Researcher: How does a small protein grip a mostly helical surface where greasy side chains sit among charged ones? The target is the manganese transport regulator from Eubacteriales, and the binder is an 81-residue minibinder.

Target: MLTYAQKKYLFAIYRLGMNGPVISSSDVSRLVGVSKASTVKMTQRLSDEGYILKEPYGKISLTESGIKAASSLFTSSVILCDFLHKQVGIDQQEADQDAVKIVAQVSEKSVEKLVKFALGDAVNA

Starting binder: SIKRVRAGDYVAFYRYPEEVKDPFYRQVAIAVMEDGEIVREFAVPYEEFRKAVEEVKKEYGIEDEREAIKQALKELVELYQ

Here is the predicted structure of the unmutated complex.
């Protein structure tokens, strides 16, 4: 089964794929904040398990299973983005970038507590 | 920008589709809340979400977009149990 660390990689690939057609191991490594070597090993494992496709010229994309596996972190990122922008008052593009960094690099427990806080304000509004 | 829609304990978050170039990455994040915590979450393709909204409009005779979205959200949560 997927670890939280593996889900962070899938989320990073998802987020990079939203913004453009070309996703490389280097882009993933930078977003997750880990070494290129660790990224290459992890993306190979995720590919072997059917969560991503490795294509010519180093291109990476998600499979349908990969999208589903990333859903909880995708959900966390959009909740935090909305909170940072609408309630904290951070500019939309910056809020998006910050939410992505938080989800991709911050601990599971901290992300969960932040999301709970953000939803608590949103639910009553 | 992110759109947020709430139907009781169900909340949906999504980007406008024109902000996501590849349709494959157009997803609607759906969270089921209990006591301020997410107890379930899942994502559906944006296209599936829109189909559910249009079906609700036809089936229930709902003209208001926001009300149709709220009803579609309830049905999607039931479907994805």
């Amino acid at each position: 089964m997927l670890t939280y660390a593996q889900k962070k990689y899938l989320f990073a690939i998802y987020r990079l794929g939203m913004n453009g057609p070309v996703i490389s191991s280097s882009d993933v490594s930078r977003l997750v904040g880990v070494s290129k070597a660790s990224t290459v090993k992890m993306t190979q494992r995720l590919s072997d398990e059917g969560y991503i496709l490795k294509e010519p010229y180093g291109k990476i994309s998600l499979t349908e299973s990969g999208i589903k596996a990333a859903s909880s972190l995708f959900t966390s990122s959009v909740i935090l983005c909305d909170f940072l922008h609408k309630q904290v008052g951070i500019d939309q593009q910056e809020a998006d970038q910050d939410a992505v960094k938080i989800v991709a690099q911050v601990s599971e427990k901290s992300v969960e507590k932040l999301v709970k806080f953000a939803l608590g304000d949103a639910v009553n509004a | 920008s992110i759109k947020r829609v709430r139907a009781g304990d169900y909340v949906a978050f999504y980007r406008y589709p024109e902000e996501v170039k590849d349709p494959f990455y157009r997803q609607v994040a759906i969270a089921v809340m209990e006591d301020g915590e997410i107890v379930r979450e899942f994502a559906v393709p944006y296209e599936e979400f829109r189909k559910a909204v249009e079906e609700v409009k036809k089936e229930y005779g709902i003209e208001d977009e926001r009300e149709a979205i709220k009803q579609a959200l309830k049905e999607l949560v039931e479907l994805y149990q």

Modeller: It lays strands and loops across the helices, mixing nonpolar packing with salt bridges. Every structure and change in binding here is predicted, not measured. Each step is compared with the baseline, the best design so far.

Researcher: Does I2A with R4P weaken the binder?

Modeller: Yes, it is predicted to be weaker. Shortening binder loop residue Ile2 loses target Val78, Cys81 and a backbone hydrogen bond to Lys86. In the first strand, proline cannot keep binder Arg4's salt bridge to target Asp82. Either loss could matter.

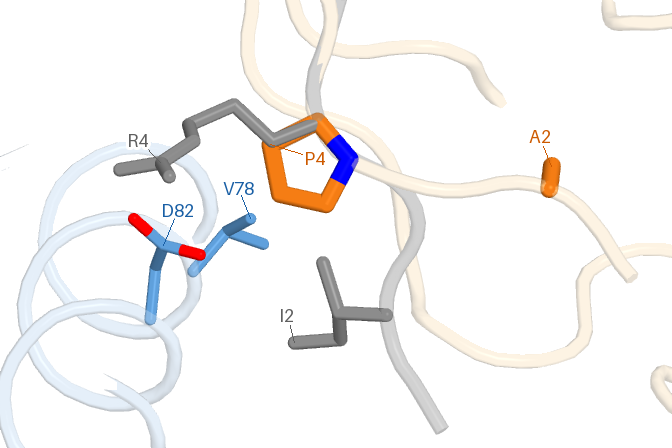
I2A and R4P near target Val78 and Asp82, with the old binder overlaid on the new pose, old side chains gray, new ones orange and target residues blue. Here and below, any dashes link polar atoms that lie close in one sampled model; the text goes by what most predictions agree on, which may be fewer bonds.

Researcher: Is binding better or worse with F13D and Y25L?

Modeller: Far worse, by prediction. Binder Phe13, in the second strand, normally meets target Val78, Ile79, Asp82 and Leu119, while binder loop residue Tyr25 meets target Tyr14, Gly17 and Met18. Aspartate plausibly suits that greasy, acidic patch poorly, but the variant cannot be placed reliably.

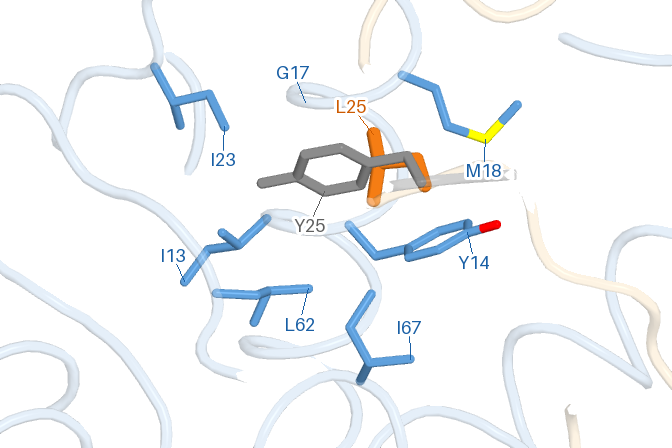
Y25L, overlaid on the earlier pose, near target Tyr14, Gly17 and Met18.

Researcher: Where does R4G with F13Y land?

Modeller: Far below the baseline in the predictions. Glycine removes the charge that pairs with target Asp82, and tyrosine adds a hydroxyl to a packed ring. Without a dependable pose, the cause stays open.

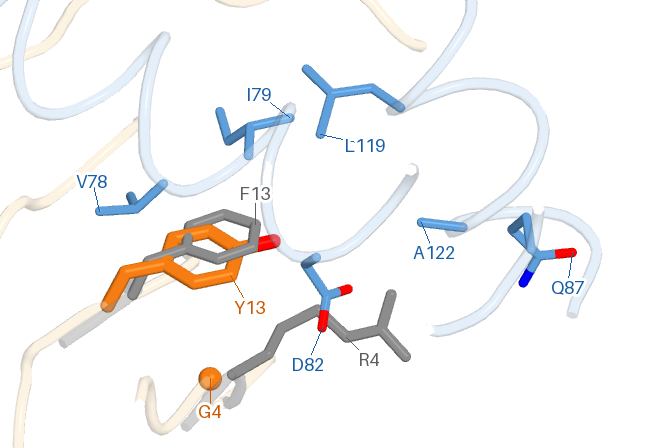
F13Y and R4G near target Val78, Ile79, Asp82 and Leu119.

Researcher: Which binds more strongly, M33L with A43E or the baseline?

Modeller: The baseline, as modelled. Binder position 33 touches target Leu119 either way. In the fourth strand, binder Glu43 meets target Ile67 instead of Phe74, and a charge may be unwelcome among these nonpolar neighbours.

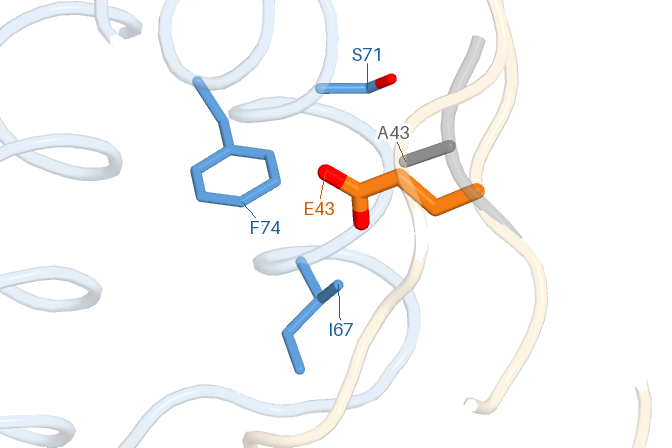
A43E near target Ile67, Ser71 and Phe74.

Researcher: Do Y25F and A29I make a weaker binder?

Modeller: Yes, a far weaker one is expected, with no trustworthy pose. Binder Ala29, in the third strand, lies against target Phe74 and Thr75, where isoleucine may be too bulky. Losing binder Tyr25's hydroxyl could also contribute.

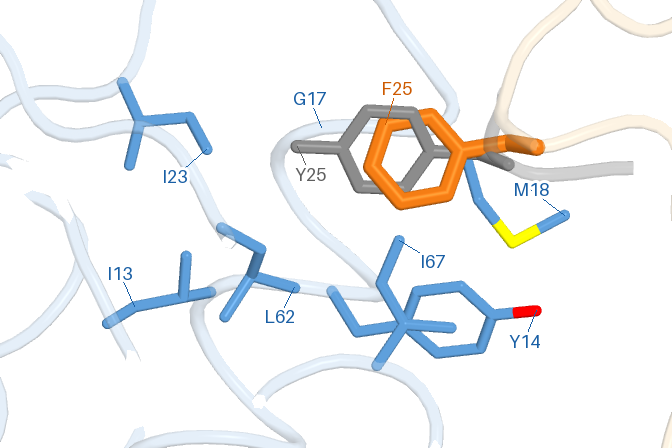
Y25F near target Tyr14, Gly17 and Met18.

Researcher: Tell me whether R4L with F24I binds better or worse.

Modeller: Worse, as computed. Binder Leu4 touches target Val78 and Asp82 but forms no salt bridge. At binder loop position 24, isoleucine keeps target Thr63 and Ile67 while losing Leu62 and Glu64.

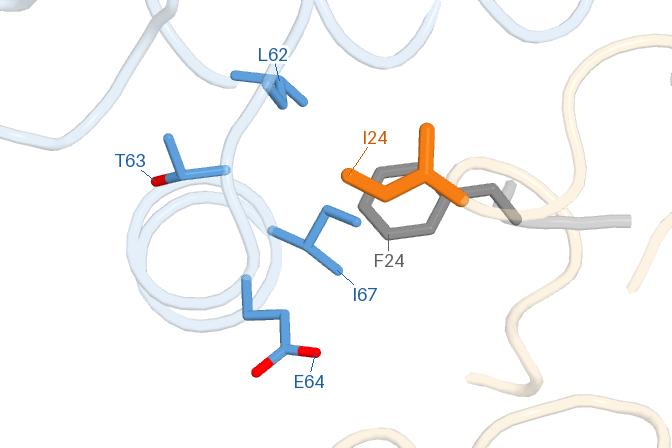
F24I near target Leu62, Thr63, Glu64 and Ile67.

Researcher: Where do F24L and V56A put the design?

Modeller: Above the baseline in predicted binding, so both carry forward. Binder Leu24 keeps only target Ile67, and binder helix position 56 has no lasting contact before or after. Elsewhere, binder Ile2 gains target Asp82, but the contacts do not clearly explain the improvement.

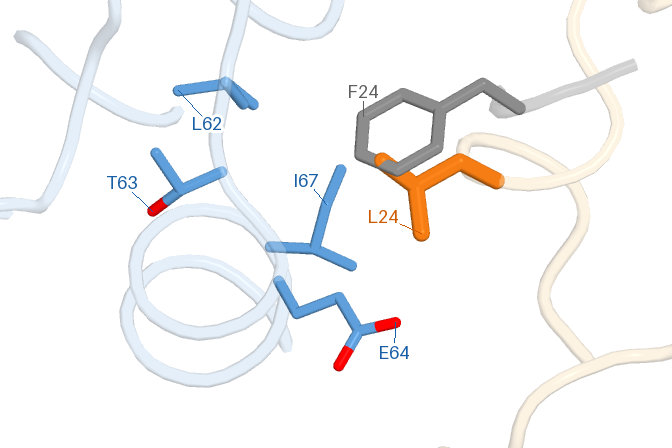
F24L near target Leu62, Thr63, Glu64 and Ile67.

Researcher: Rank R15D with V28T against the baseline.

Modeller: The baseline is predicted to bind far more strongly. Binder loop residue Arg15 pairs with target Asp96, despite lying near the target's own Arg15. Aspartate loses that bridge, binder Thr28 loses valine's glancing contact with target Phe74, and the binder shifts. The charge reversal is a plausible cause.

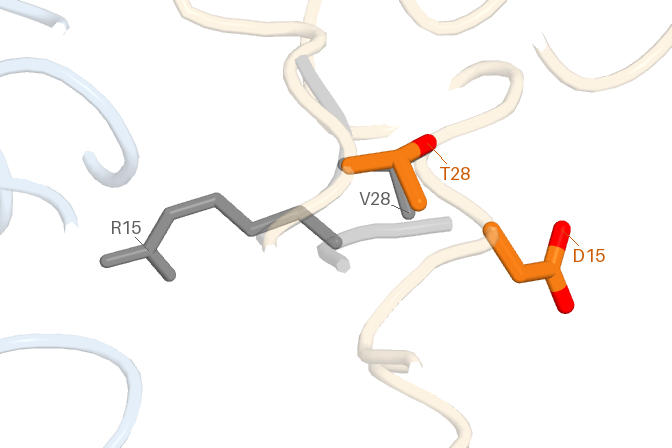
R15D and V28T, with the old binder overlaid on the new pose and no target residue close enough to draw.

Researcher: Would Q27H with A43W weaken binding?

Modeller: Yes, greatly, by prediction. Binder Gln27, in the third strand, hydrogen-bonds to target Tyr14, and binder Ala43 rests against target Phe74. Histidine may miss that bond and tryptophan may crowd the interface, though the variant's placement is uncertain.

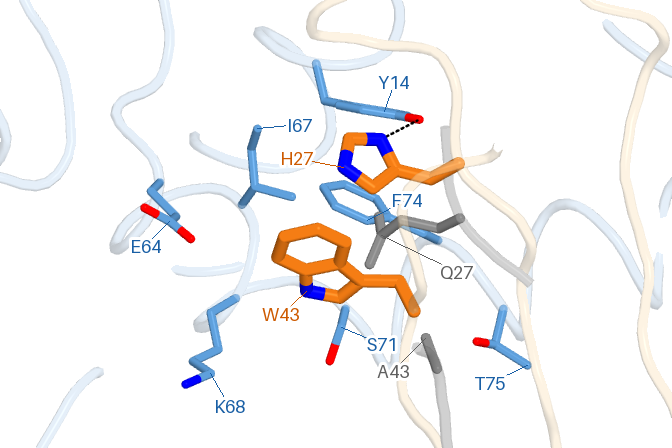
A43W and Q27H near target Tyr14, Ile67 and Phe74.

Researcher: Does R4Y with F13Y bind better or worse?

Modeller: Much worse, as modelled. Binder Tyr4 only grazes target Asp82, with no salt bridge. Binder Tyr13 meets target Thr75 and Val78 instead of Ile79, Asp82 and Leu119, suggesting that its hydroxyl fits the original site poorly.

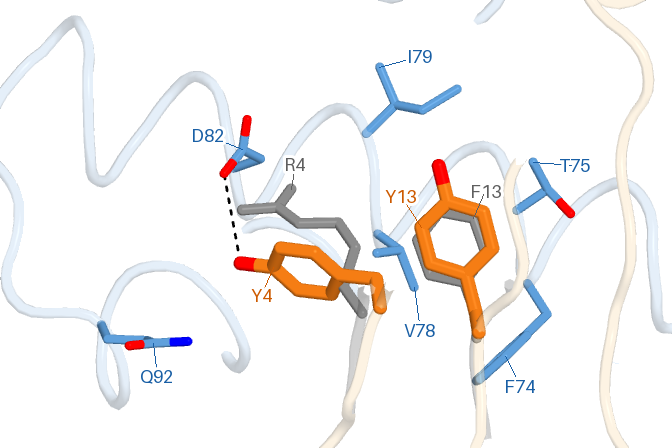
F13Y and R4Y near target Thr75, Val78 and Asp82, with the old binder overlaid on the new pose.

Researcher: Where does F13W with R50K fall?

Modeller: Above the baseline in the predictions, and both mutations are kept. Binder Trp13 covers target Val78, Ile79 and Leu119 and hydrogen-bonds to Asp82, as indole offers both a greasy face and an NH donor. Binder helix position 50 has no steady contact either way, but its contribution cannot be excluded.

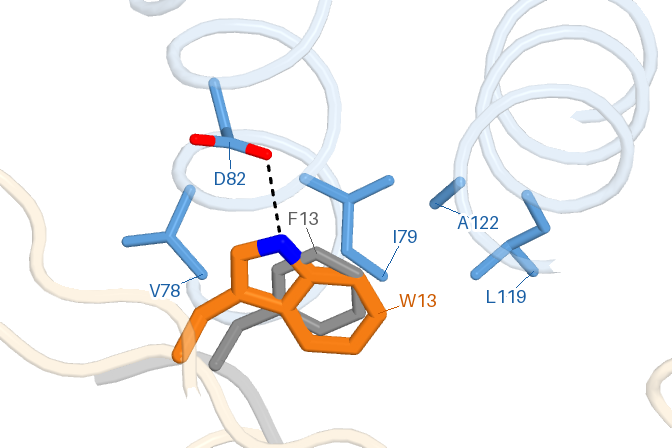
F13W near target Val78, Ile79, Asp82 and Leu119.

Researcher: Which is stronger, L24F with E41K or the baseline?

Modeller: Neither; predicted binding is about equal, so the baseline stays. Binder Phe24 adds target Leu62 and Thr63, while binder Lys41, in the fourth strand, touches target Thr75 just as glutamate does. The extra contact brings no evident net benefit.

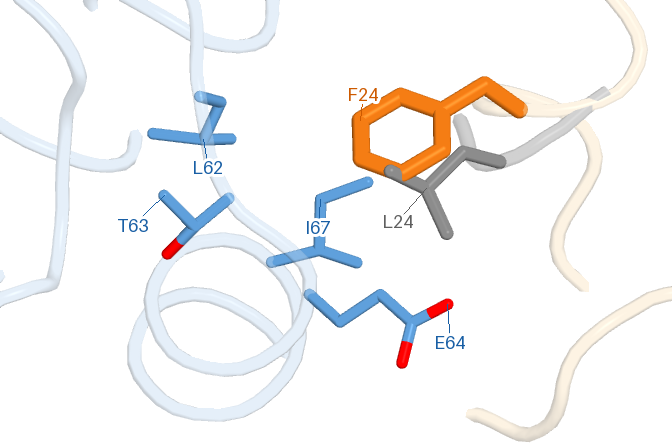
L24F near target Leu62, Thr63, Glu64 and Ile67.

Researcher: Is the binder weaker with D22N and Q27A?

Modeller: Yes, far weaker, as computed. Binder loop position 22 loses its backbone hydrogen bond to target Met18, and binder Ala27 keeps target Phe74 but no longer reaches Ile67. Both may loosen this end of the interface.

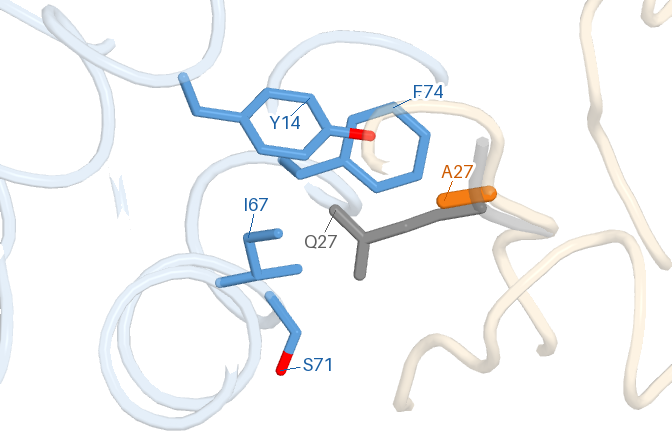
Q27A near target Tyr14, Ile67 and Phe74.

Researcher: Do R4E and R6L leave binding better or worse?

Modeller: Far worse, the prediction says. Binder Glu4 pairs with target Lys86 but sits near Asp82, which probably repels it. Along the same strand, binder Leu6 loses arginine's hydrogen bond to the backbone of target Val123.

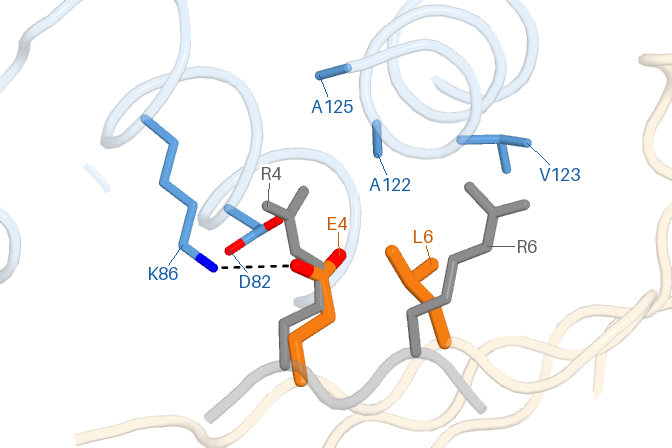
R4E and R6L near target Asp82, Lys86 and Val123.

Researcher: Where does W13F with E41K land?

Modeller: Above the baseline, as modelled, and it takes over. Binder Phe13 gives up the hydrogen bond to target Asp82 but adds Ala122. Binder Lys41 now bridges to target Glu112 and touches Ser72 and Ser76 as well as Thr75. That charge pairing may help, but the earlier step with this lysine shows neither bridge nor gain, so context seems to matter.

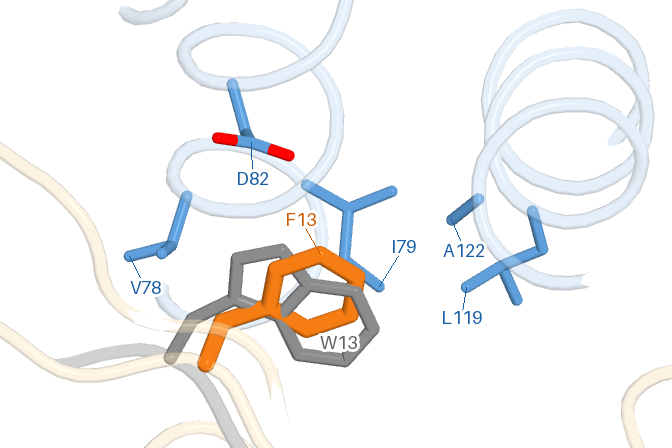
W13F near target Val78, Ile79, Asp82, Leu119 and Ala122.

Researcher: How does L24K with I30F rank against that baseline?

Modeller: The baseline is expected to bind far more strongly. Binder Lys24 keeps target Ile67 but trades a backbone hydrogen bond to Tyr14 for a bond to the backbone of Leu62. Binder position 30 only brushes target Thr75 either way. These contacts hardly explain so large a drop.

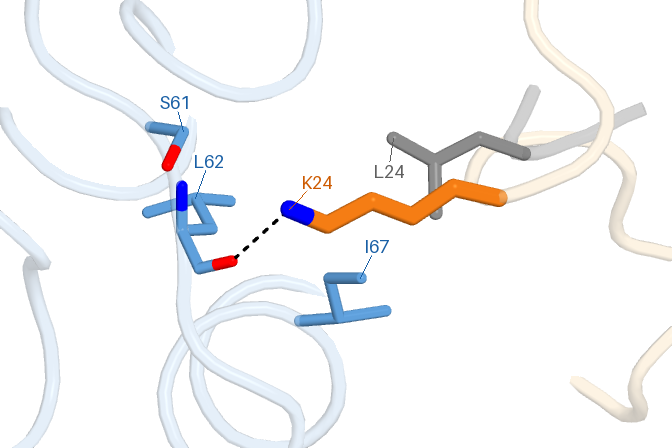
L24K near target Ser61, Leu62 and Ile67.

Researcher: Does R4Y with K41T weaken it?

Modeller: Yes, sharply, by prediction. Binder Thr41, short and neutral, keeps only target Ser72 and loses the Glu112 bridge. Binder Tyr4 meets target Val78 and Asp82 instead of Ala122, perhaps displacing binder Ile2 and Phe13, which both lose contact with that aspartate.

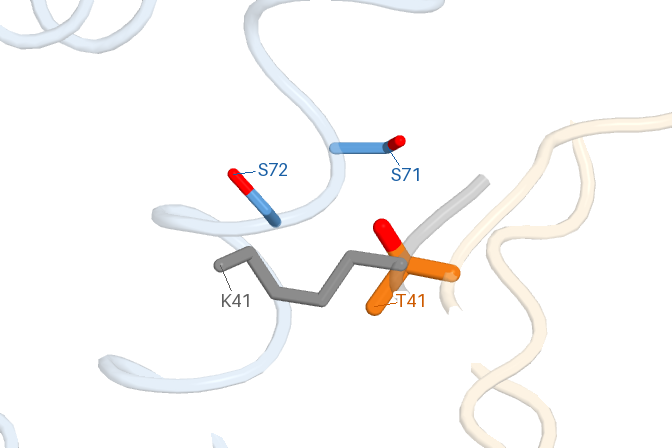
K41T near target Ser71 and Ser72, with the old binder overlaid on the new pose.

Researcher: Is Y25F with K41A better or worse?

Modeller: Far worse in computed binding. Binder Phe25 retains tyrosine's packing but, lacking the hydroxyl, loses hydrogen bonds to the backbone of target Gly17 and Met18. Binder Ala41 touches only target Thr75. Packing alone apparently cannot replace the lost polar links.

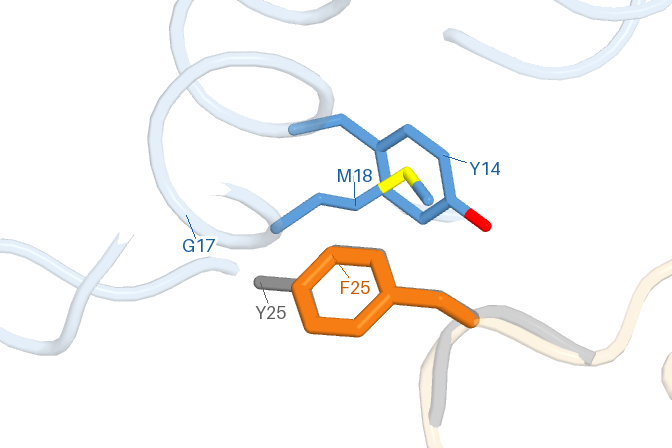
Y25F near target Tyr14, Gly17 and Met18.

Researcher: Where does R4E with F13D stand?

Modeller: Far below the baseline, as predicted. Binder Glu4 loses target Ala122. Binder Asp13 retains packing only with target Val78 and brings a like charge near Asp82, so lost burial and repulsion probably combine.

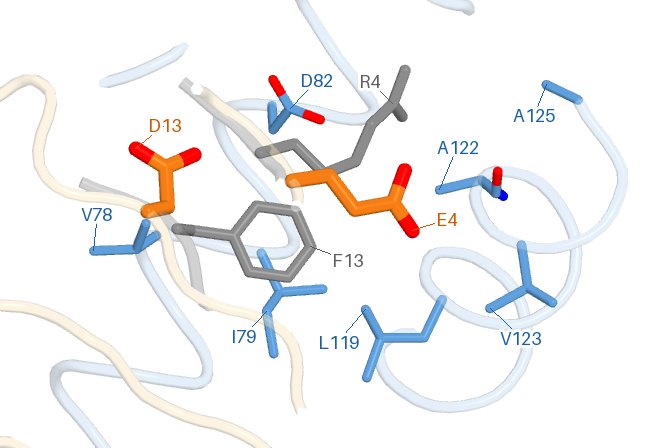
F13D and R4E near target Val78, Asp82 and Ala122, with the old binder overlaid on the new pose.

Researcher: Which design comes out best overall?

Modeller: The one carrying F24L, E41K, R50K and V56A, predicted to bind far better than the start, with a confidently modelled interface.

Final binder: SIKRVRAGDYVAFYRYPEEVKDPLYRQVAIAVMEDGEIVRKFAVPYEEFKKAVEEAKKEYGIEDEREAIKQALKELVELYQ

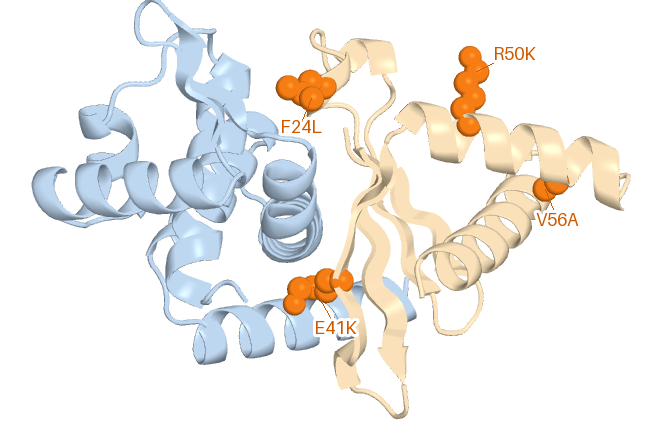
The final complex, with the target pale blue, the binder pale orange and side chains that differ from the start as orange spheres.

Researcher: What does this target want from a binder?

Modeller: The mutations come in pairs, so single-residue preferences are inferences. The predictions favor phenylalanine or tryptophan at binder position 13, against target Val78, Ile79 and Leu119, with nonpolar support from binder Ile2, Met33 and Ile38. They favor leucine or phenylalanine at binder position 24 beside target Ile67, and small residues at binder positions 29 and 43.

Around that packing, they favor polar partners: binder Tyr25 for the backbone of target Gly17 and Met18, binder Gln27 for target Tyr14, and binder Arg15 and Lys41 for target Asp96 and Glu112, respectively. Every variant replacing binder Arg4 fares worse, although its salt bridge is absent from the final model. On the binder, the predictions argue against acids at positions 4, 13, 15 and 43, tyrosine at 13, and added bulk at 29 or 43.